# Fitting a minibinder to prefoldin subunit 4

An isoleucine sits where the N-terminal tail of the target, probable prefoldin subunit 4 from Endopterygota, meets its first helix. In the starting design, an 82-residue minibinder, both a helix and a strand rested against it. All structures and binding changes here were computed, not measured in the lab.

Target sequence: MAAKVASGTNKVFQNHDDVHISFEDQQRINRFAKHNARMDDFKAELETKRNELKSLEEALEEIELFDEDEDIPFLVGEVFLSHKLEKTQDMLKETKEQVLKEIAGVEAKAKVIKAEMDELKAHLYQRFGSNISLEAED

Starting binder: MSKLSPEEREAEQKMIQIWIQILMSLSEEELEELAEDPDDEYPWFKVINNKDSSGFSFYFNSGNEKIDEKAAEIIAKLQAQQ

Predicted starting complex, target first:
Amino acid sequence: MAAKVASGTNKVFQNHDDVHISFEDQQRINRFAKHNARMDDFKAELETKRNELKSLEEALEEIELFDEDEDIPFLVGEVFLSHKLEKTQDMLKETKEQVLKEIAGVEAKAKVIKAEMDELKAHLYQRFGSNISLEAED
Amino acid sequence: MSKLSPEEREAEQKMIQIWIQILMSLSEEELEELAEDPDDEYPWFKVINNKDSSGFSFYFNSGNEKIDEKAAEIIAKLQAQQ
Repeated sequence: MAAKVASGTNKVFQNHDDVHISFEDQQRINRFAKHNARMDDFKAELETKRNELKSLEEALEEIELFDEDEDIPFLVGEVFLSHKLEKTQDMLKETKEQVLKEIAGVEAKAKVIKAEMDELKAHLYQRFGSNISLEAED
Repeated sequence: MSKLSPEEREAEQKMIQIWIQILMSLSEEELEELAEDPDDEYPWFKVINNKDSSGFSFYFNSGNEKIDEKAAEIIAKLQAQQ
């Protein structure tokens, strides 16, 4: 089901029946937009995970001041569990390693997408000139 | 390969810019719905000269009524800023 979405009053096209964007150009723009939306999601996820990593690193630094016999509360889900210093350090290091692994995974996906976006951008600038904007409006 | 006058090229760039703004405003889910509908050789986005020579009409036909309505709102906003 088709719908008219806009009109203009400029007579610039009156000597032509239609002006079409080529199929190839349409696919490139569509693909660029999809990648851009994915990049925004990746950026938000990375920010969250990097903040989590920073908190874990601070916790590991702070816990080194504790006596090895002290019980240290550690939040697991919605329940606090208490463990001695060594066990708590091992749990925090394991969690840190998992977060680092997740960050690396998201960064790898983002890098692939960014490379494809740069390639698509270069083709679009070559086709339409470098004065087009490939940034979303707010 | 196309040989456009300077005025035609400027209009093409304006048309492409509007199209980019529409697509960049869509969520990933909405963009994936666009890929499901039309023949890959038929563009969703089209500019047609009005038959009365008053200007042109700008079509965005995704096959999804909700997306087409969102595109119409964006185009209206951009035209109001002119």

Each design added three binder mutations to the best design so far, so an outcome belongs to the whole set.

## The target's tail and neighboring helices

The first design combined Q13G, G55N and A71T. Binder Q13 had hydrogen-bonded to the backbone of target F128, G55 had grazed the tail, and A71 had no stable partner. Predicted binding was essentially unchanged. G13 lost the hydrogen bond, while binder K51 gained a salt bridge to target D17, possibly compensating.

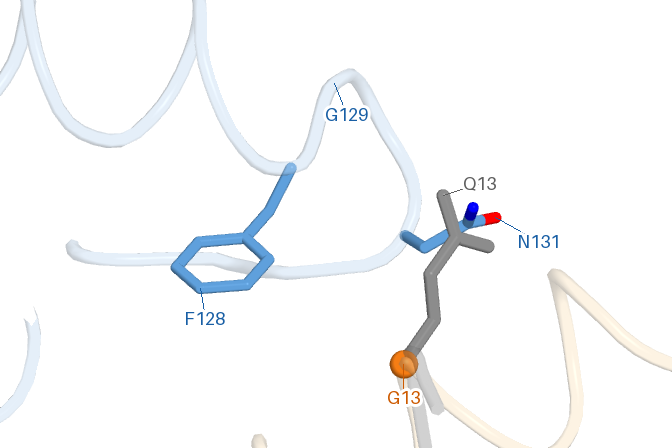
Q13G near target F128, G129 and N131, with the old side chain gray, the new one orange and target residues blue. Each close-up shows one of several predicted models, with close polar atoms joined by dashes; the text counts only contacts that most of the models share.

Next came A11L, M24Q and N61L. Binder M24 had nestled among target F32, A33, N36, E135 and A136, while A11 touched target V12 and N61 touched target A2. This design underperformed in silico. The binder shifted, and none of the new residues made more than glancing contact. Polar glutamine may have suited the partly hydrophobic site around M24 poorly.

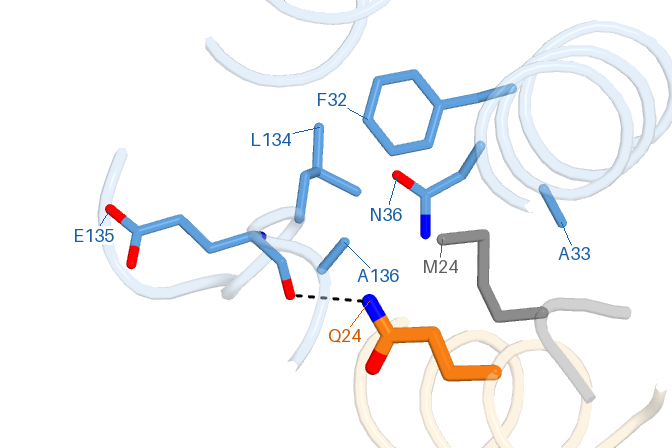
M24Q among target F32, A33, N36 and L134 to A136.

N49F, F56Y and F58Y altered the binder's strands, where the old residues had met target F13, G8 and V5, respectively. Predicted binding held steady. F49 lay against target F13 and V19, and the new residues made backbone hydrogen bonds to target D17, S7 and V5. Such bonds need no particular side chain, which may explain the tolerance.

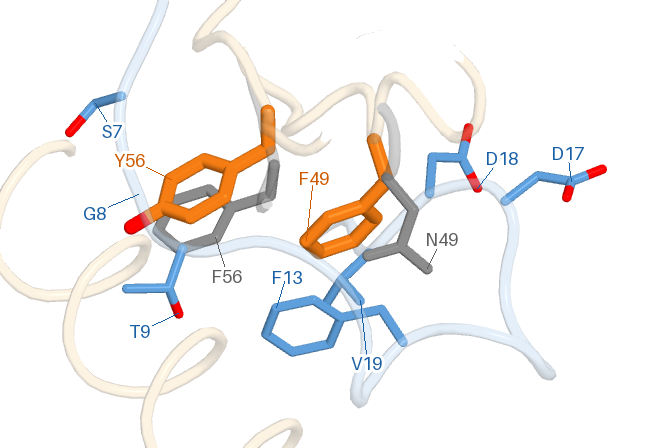
N49F and F56Y beside target S7, G8, F13, D17 and V19.

M15F, K46S and S57E replaced a methionine touching target I21, a lysine against target D18 and a serine skimming the tail. The design performed much like the start in silico. In a shifted pose, F15 still covered target I21, suggesting that either hydrophobic side chain could serve, while S46 lost target D18.

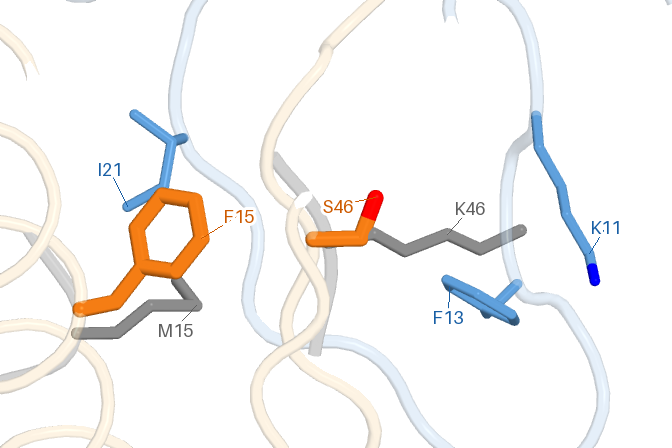
K46S and M15F near target K11, F13 and I21, with the old binder overlaid on the new pose.

Another design carried E8F, N49I and A72I. Binder E8 had brushed target V12 and F13, N49 had bonded to the backbone of target F13, and A72 had no lasting contact. Predicted binding stayed level. F8 and I49 both settled on target V19, and I49 paired with the backbone of target D17, apparently an even exchange.

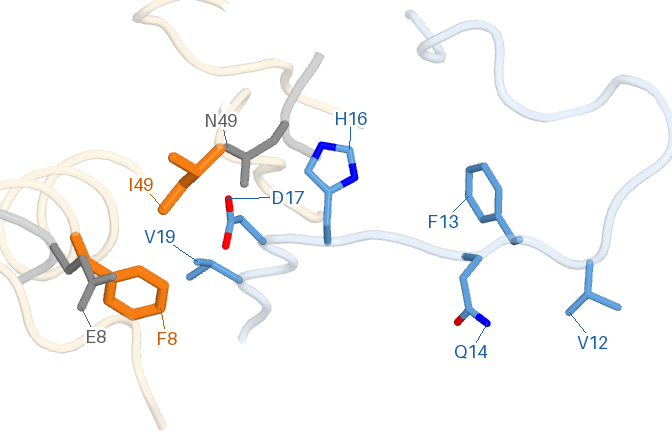
N49I and E8F near target F13, D17 and V19.

E32Y, F56M and A72K changed a glutamate salt-bridged to target R38, a phenylalanine paired with target G8 and the uninvolved alanine. The computed effect was negligible. The binder moved, and none of the new residues held a contact. The contacts do not explain why these losses cost so little.

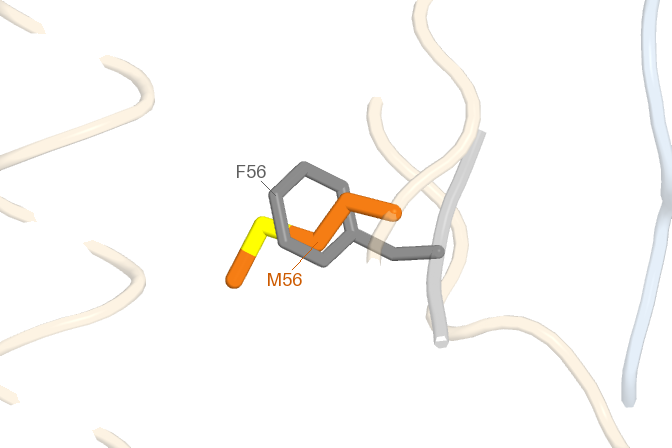
F56M, with the old binder overlaid on the new pose and no target residue close enough to show.

I16F came with D40G and F58Y. Binder I16 had touched target I21 and F128, D40 had grazed target F23, and F58 had rested on target V5. Predicted binding was about the same. F16 reached target I29, L124, F128, I132 and L134, but G40 and Y58 were disengaged, perhaps offsetting the larger ring's packing.

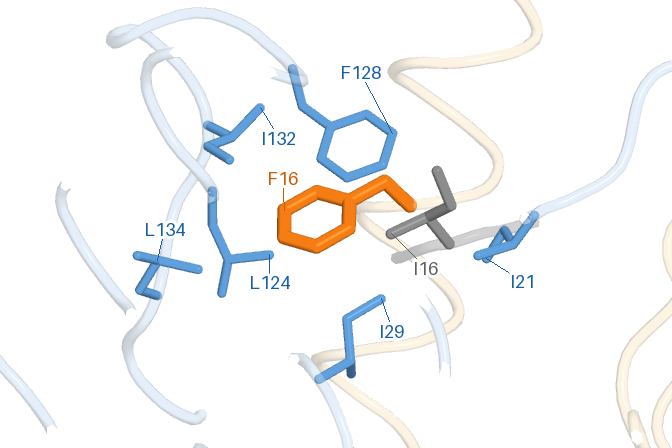
I16F among target I21, I29, L124, F128, I132 and L134.

A11M, Q13A and Q21S followed. Binder A11 had touched target V12, Q13 had bonded to the target backbone at F128, and Q21 had done so at E135 and E137. The design roughly matched the start in silico. M11 met target F13, A13 met target N131, and S21 found no partner, suggesting that the glutamines' hydrogen bonds were replaceable.

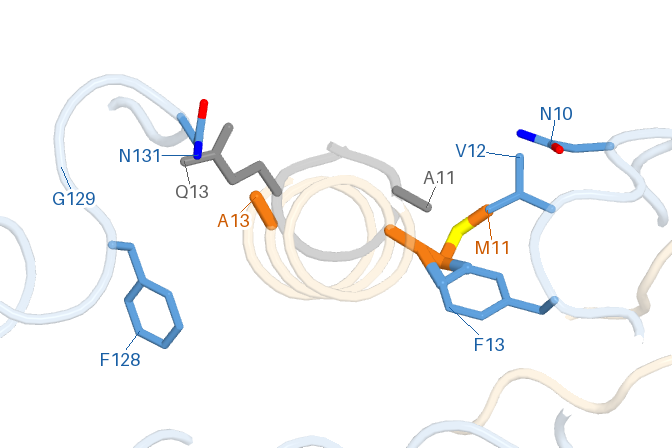
Q13A and A11M near target V12, F13, F128 and N131.

## The target's first helix and the tip of its tail

M24R, L31V and P43A changed the methionine lodged beside target F32 and A33, a leucine on target A33 and K34, and a proline grazing target I21 and Q26. Predicted binding was weaker, and the binder could not be placed reliably. No new contacts could be read, but a charge at position 24 or shorter reach at 31 may have spoiled the packing.

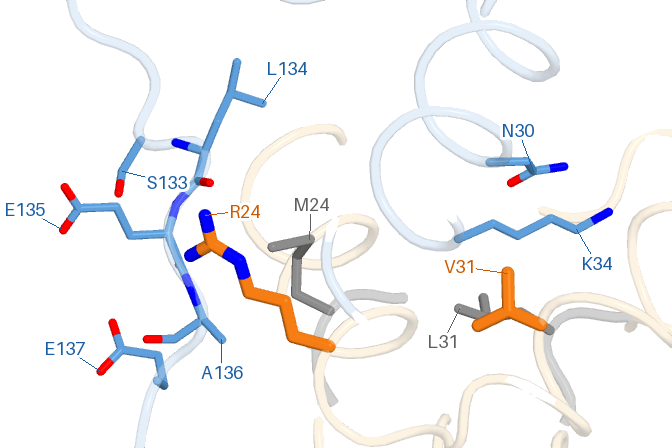
M24R and L31V overlaid on the earlier pose, near target N30, K34 and S133 to E137.

L31M revisited the leucine on target A33 and K34, alongside E41P and S53G at loop positions without stable contacts. There was no appreciable change in predicted binding. M31 kept the same partners, as seems reasonable for a similarly sized hydrophobic residue, and P41 only brushed the target.

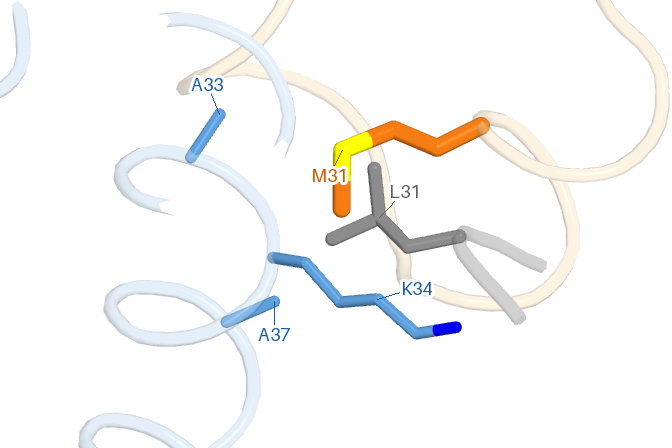
L31M beside target A33, K34 and A37.

S53V, F60A and N61I replaced a free loop serine, a phenylalanine skimming target A3 and an asparagine against target A2. This design also performed like the start in silico. None of the new residues engaged the target, so these contacts with the tail's tip probably contributed little. The start remained the best design so far.

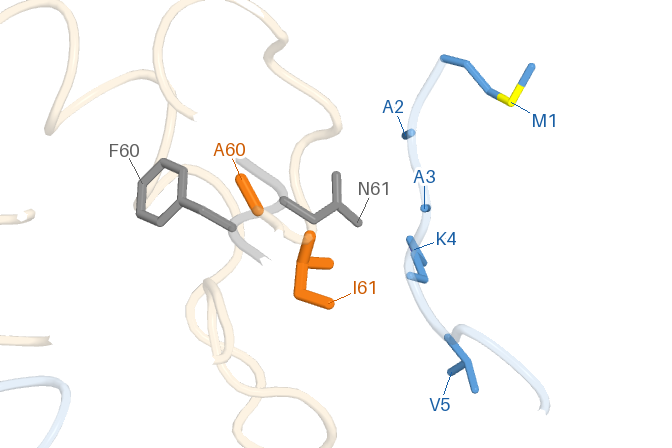
N61I and F60A near target M1 to V5.

The next design combined E28S, L31F and P38D. Binder E28 had formed a salt bridge with target R38 but lay near the like-charged target D41. L31 had covered target A33 and K34, and P38 had no regular partner. The set was predicted to boost binding and was carried forward. S28 hydrogen-bonded to target D41, F31 extended its packing to target A37, and D38 stayed free. Relief of charge repulsion and broader coverage of the helix may both have helped, since small alanines leave room for a ring.

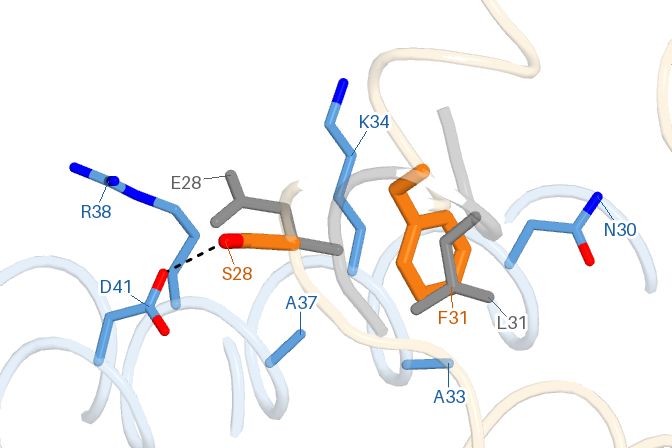
L31F and E28S beside target A33, K34, A37, R38 and D41.

## Along the binder's first helix

L23M, M24L and K46T were added to that design. Binder L23 had touched target I29 and N30, M24 had met target F32, A33, N36 and A136, and K46 by then lacked a stable contact. Predicted binding was stronger, and all three were kept. The pose shifted, with M23 retaining its partners and L24 also reaching target L134 and E135. T46 made no steady contact. Branched leucine may have fitted better between the target's helix and its C-terminal stretch.

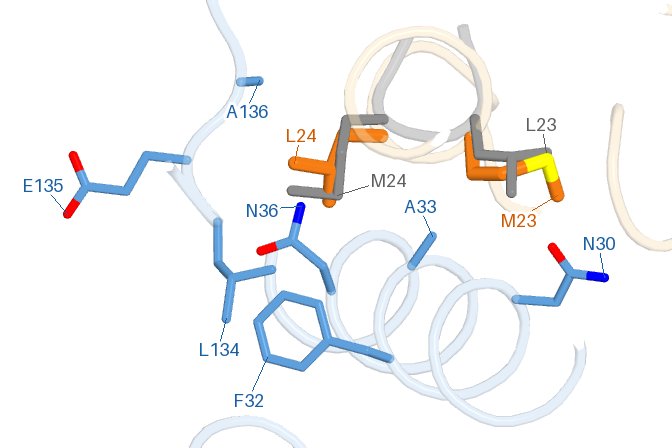
M24L and L23M among target N30, F32, A33, N36 and L134 to A136.

Then came E12Y, W19Y and Q21K. Binder E12 had salt-bridged to target R127 and touched target F128. W19 had contacted target I29 and hydrogen-bonded to target N30, while Q21 had bonded to the target backbone at E135 and E137. The design outperformed its parent in silico and became the best design so far.

Y12 lay against target V19, I21 and F128, hydrogen-bonding to target D25 and the backbone of target S22. Y19 kept the bond to target N30 and met target I21, Q26 and I29, while K21 made only light contact. Tyrosine's ring and hydroxyl probably suited this mixed hydrophobic and polar surface.

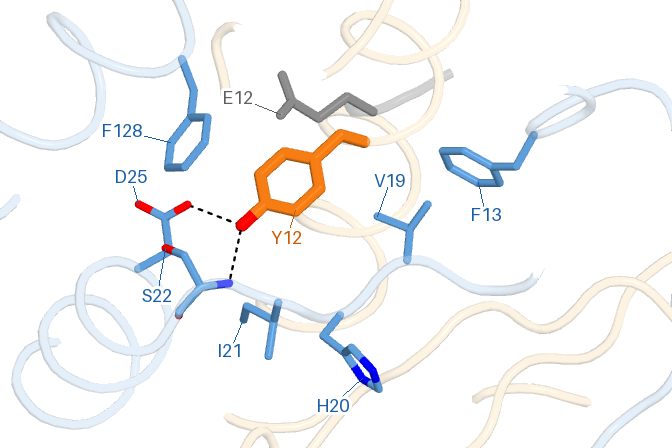
E12Y among target V19, I21, S22, D25 and F128.

Y12D, N50F and Q79R replaced that tyrosine between target I21 and F128, an asparagine grazing target K4 and a glutamine on target S7. Predicted binding was far weaker. D12 merely brushed target D18, V19 and H20, the other new residues had no stable partners, and binder E8 and A11 lost target F13. Aspartate likely sacrificed the ring's packing while bringing negative charge toward an acidic stretch.

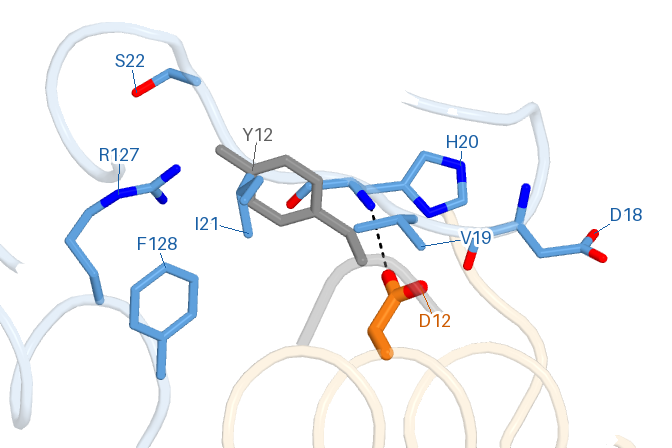
Y12D near target D18 to S22, R127 and F128.

L4S, Y19F and F60Y were made from the same parent. Binder L4 had skimmed target H16 and V19, Y19 had bonded to target N30, and F60 had paired with the backbone of target A3. The mutations were predicted to diminish binding. F19 kept its packing but, lacking a hydroxyl, lost the hydrogen bond. Y60 lost the backbone pairing, and S4 was free. Either missing bond could have contributed.

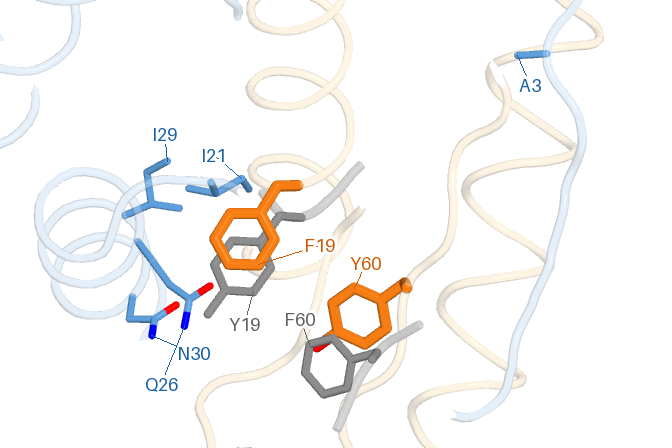
Y19F and F60Y with target A3, I21, Q26, I29 and N30.

M23R, F56E and Q79D changed a methionine on target I29, a phenylalanine against target S7 and V12, and the glutamine on target S7. The design underperformed the best design so far by a wide margin in silico. R23 touched target I29 and A33 and bonded to target N30, but E56 and D79 let go of the tail, including the backbone pairing with target S7. Those losses may have outweighed arginine's new contacts.

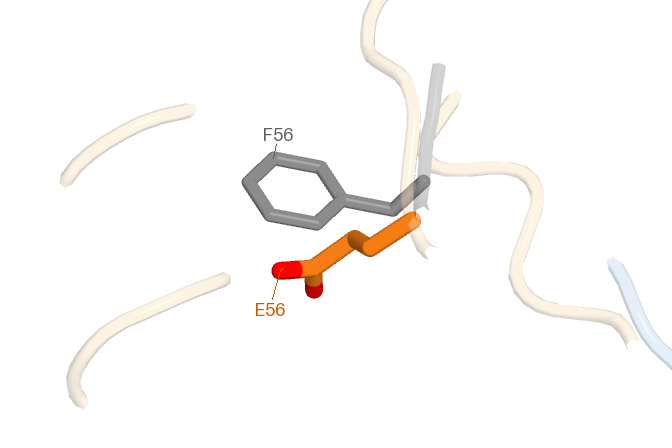
F56E, with the old binder overlaid on the new pose and no target residue near enough to draw.

## The whole interface

The best design overall carried E12Y, W19Y, Q21K, L23M, M24L, E28S, L31F, P38D and K46T. Its predicted binding was far stronger than the start's, and its interface was modelled with confidence.

Final binder: MSKLSPEEREAYQKMIQIYIKIMLSLSSEEFEELAEDDDDEYPWFTVINNKDSSGFSFYFNSGNEKIDEKAAEIIAKLQAQQ

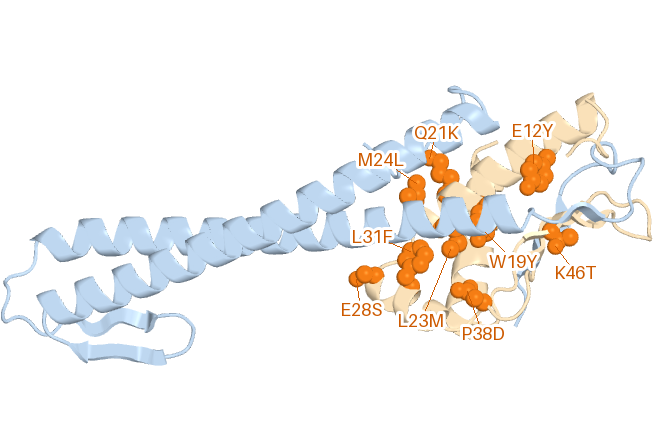
The final complex, with the target pale blue, the binder pale orange and side chains that differ from the start as orange spheres.

The predictions favored a hydrophobic face on the binder's first helix, with M15, I16, I20 and M23 covering target I21, I29, F128 and L134. Tyrosines at binder positions 12 and 19 supplied both packing and hydrogen bonds. Further along, the favored combination was leucine at 24, a small polar residue at 28 facing target D41, and an aromatic ring at 31 over target A33 and A37. The binder's strands held the tail through backbone pairing at F45, V47, N49, F56, F58 and F60, and tolerated several uncharged substitutions.

Although no mutation was tested alone, the predictions argued against aspartate at binder position 12, removing the hydroxyl at 19, polar or charged residues at 24, and charges at 56 and 79 beside the tail.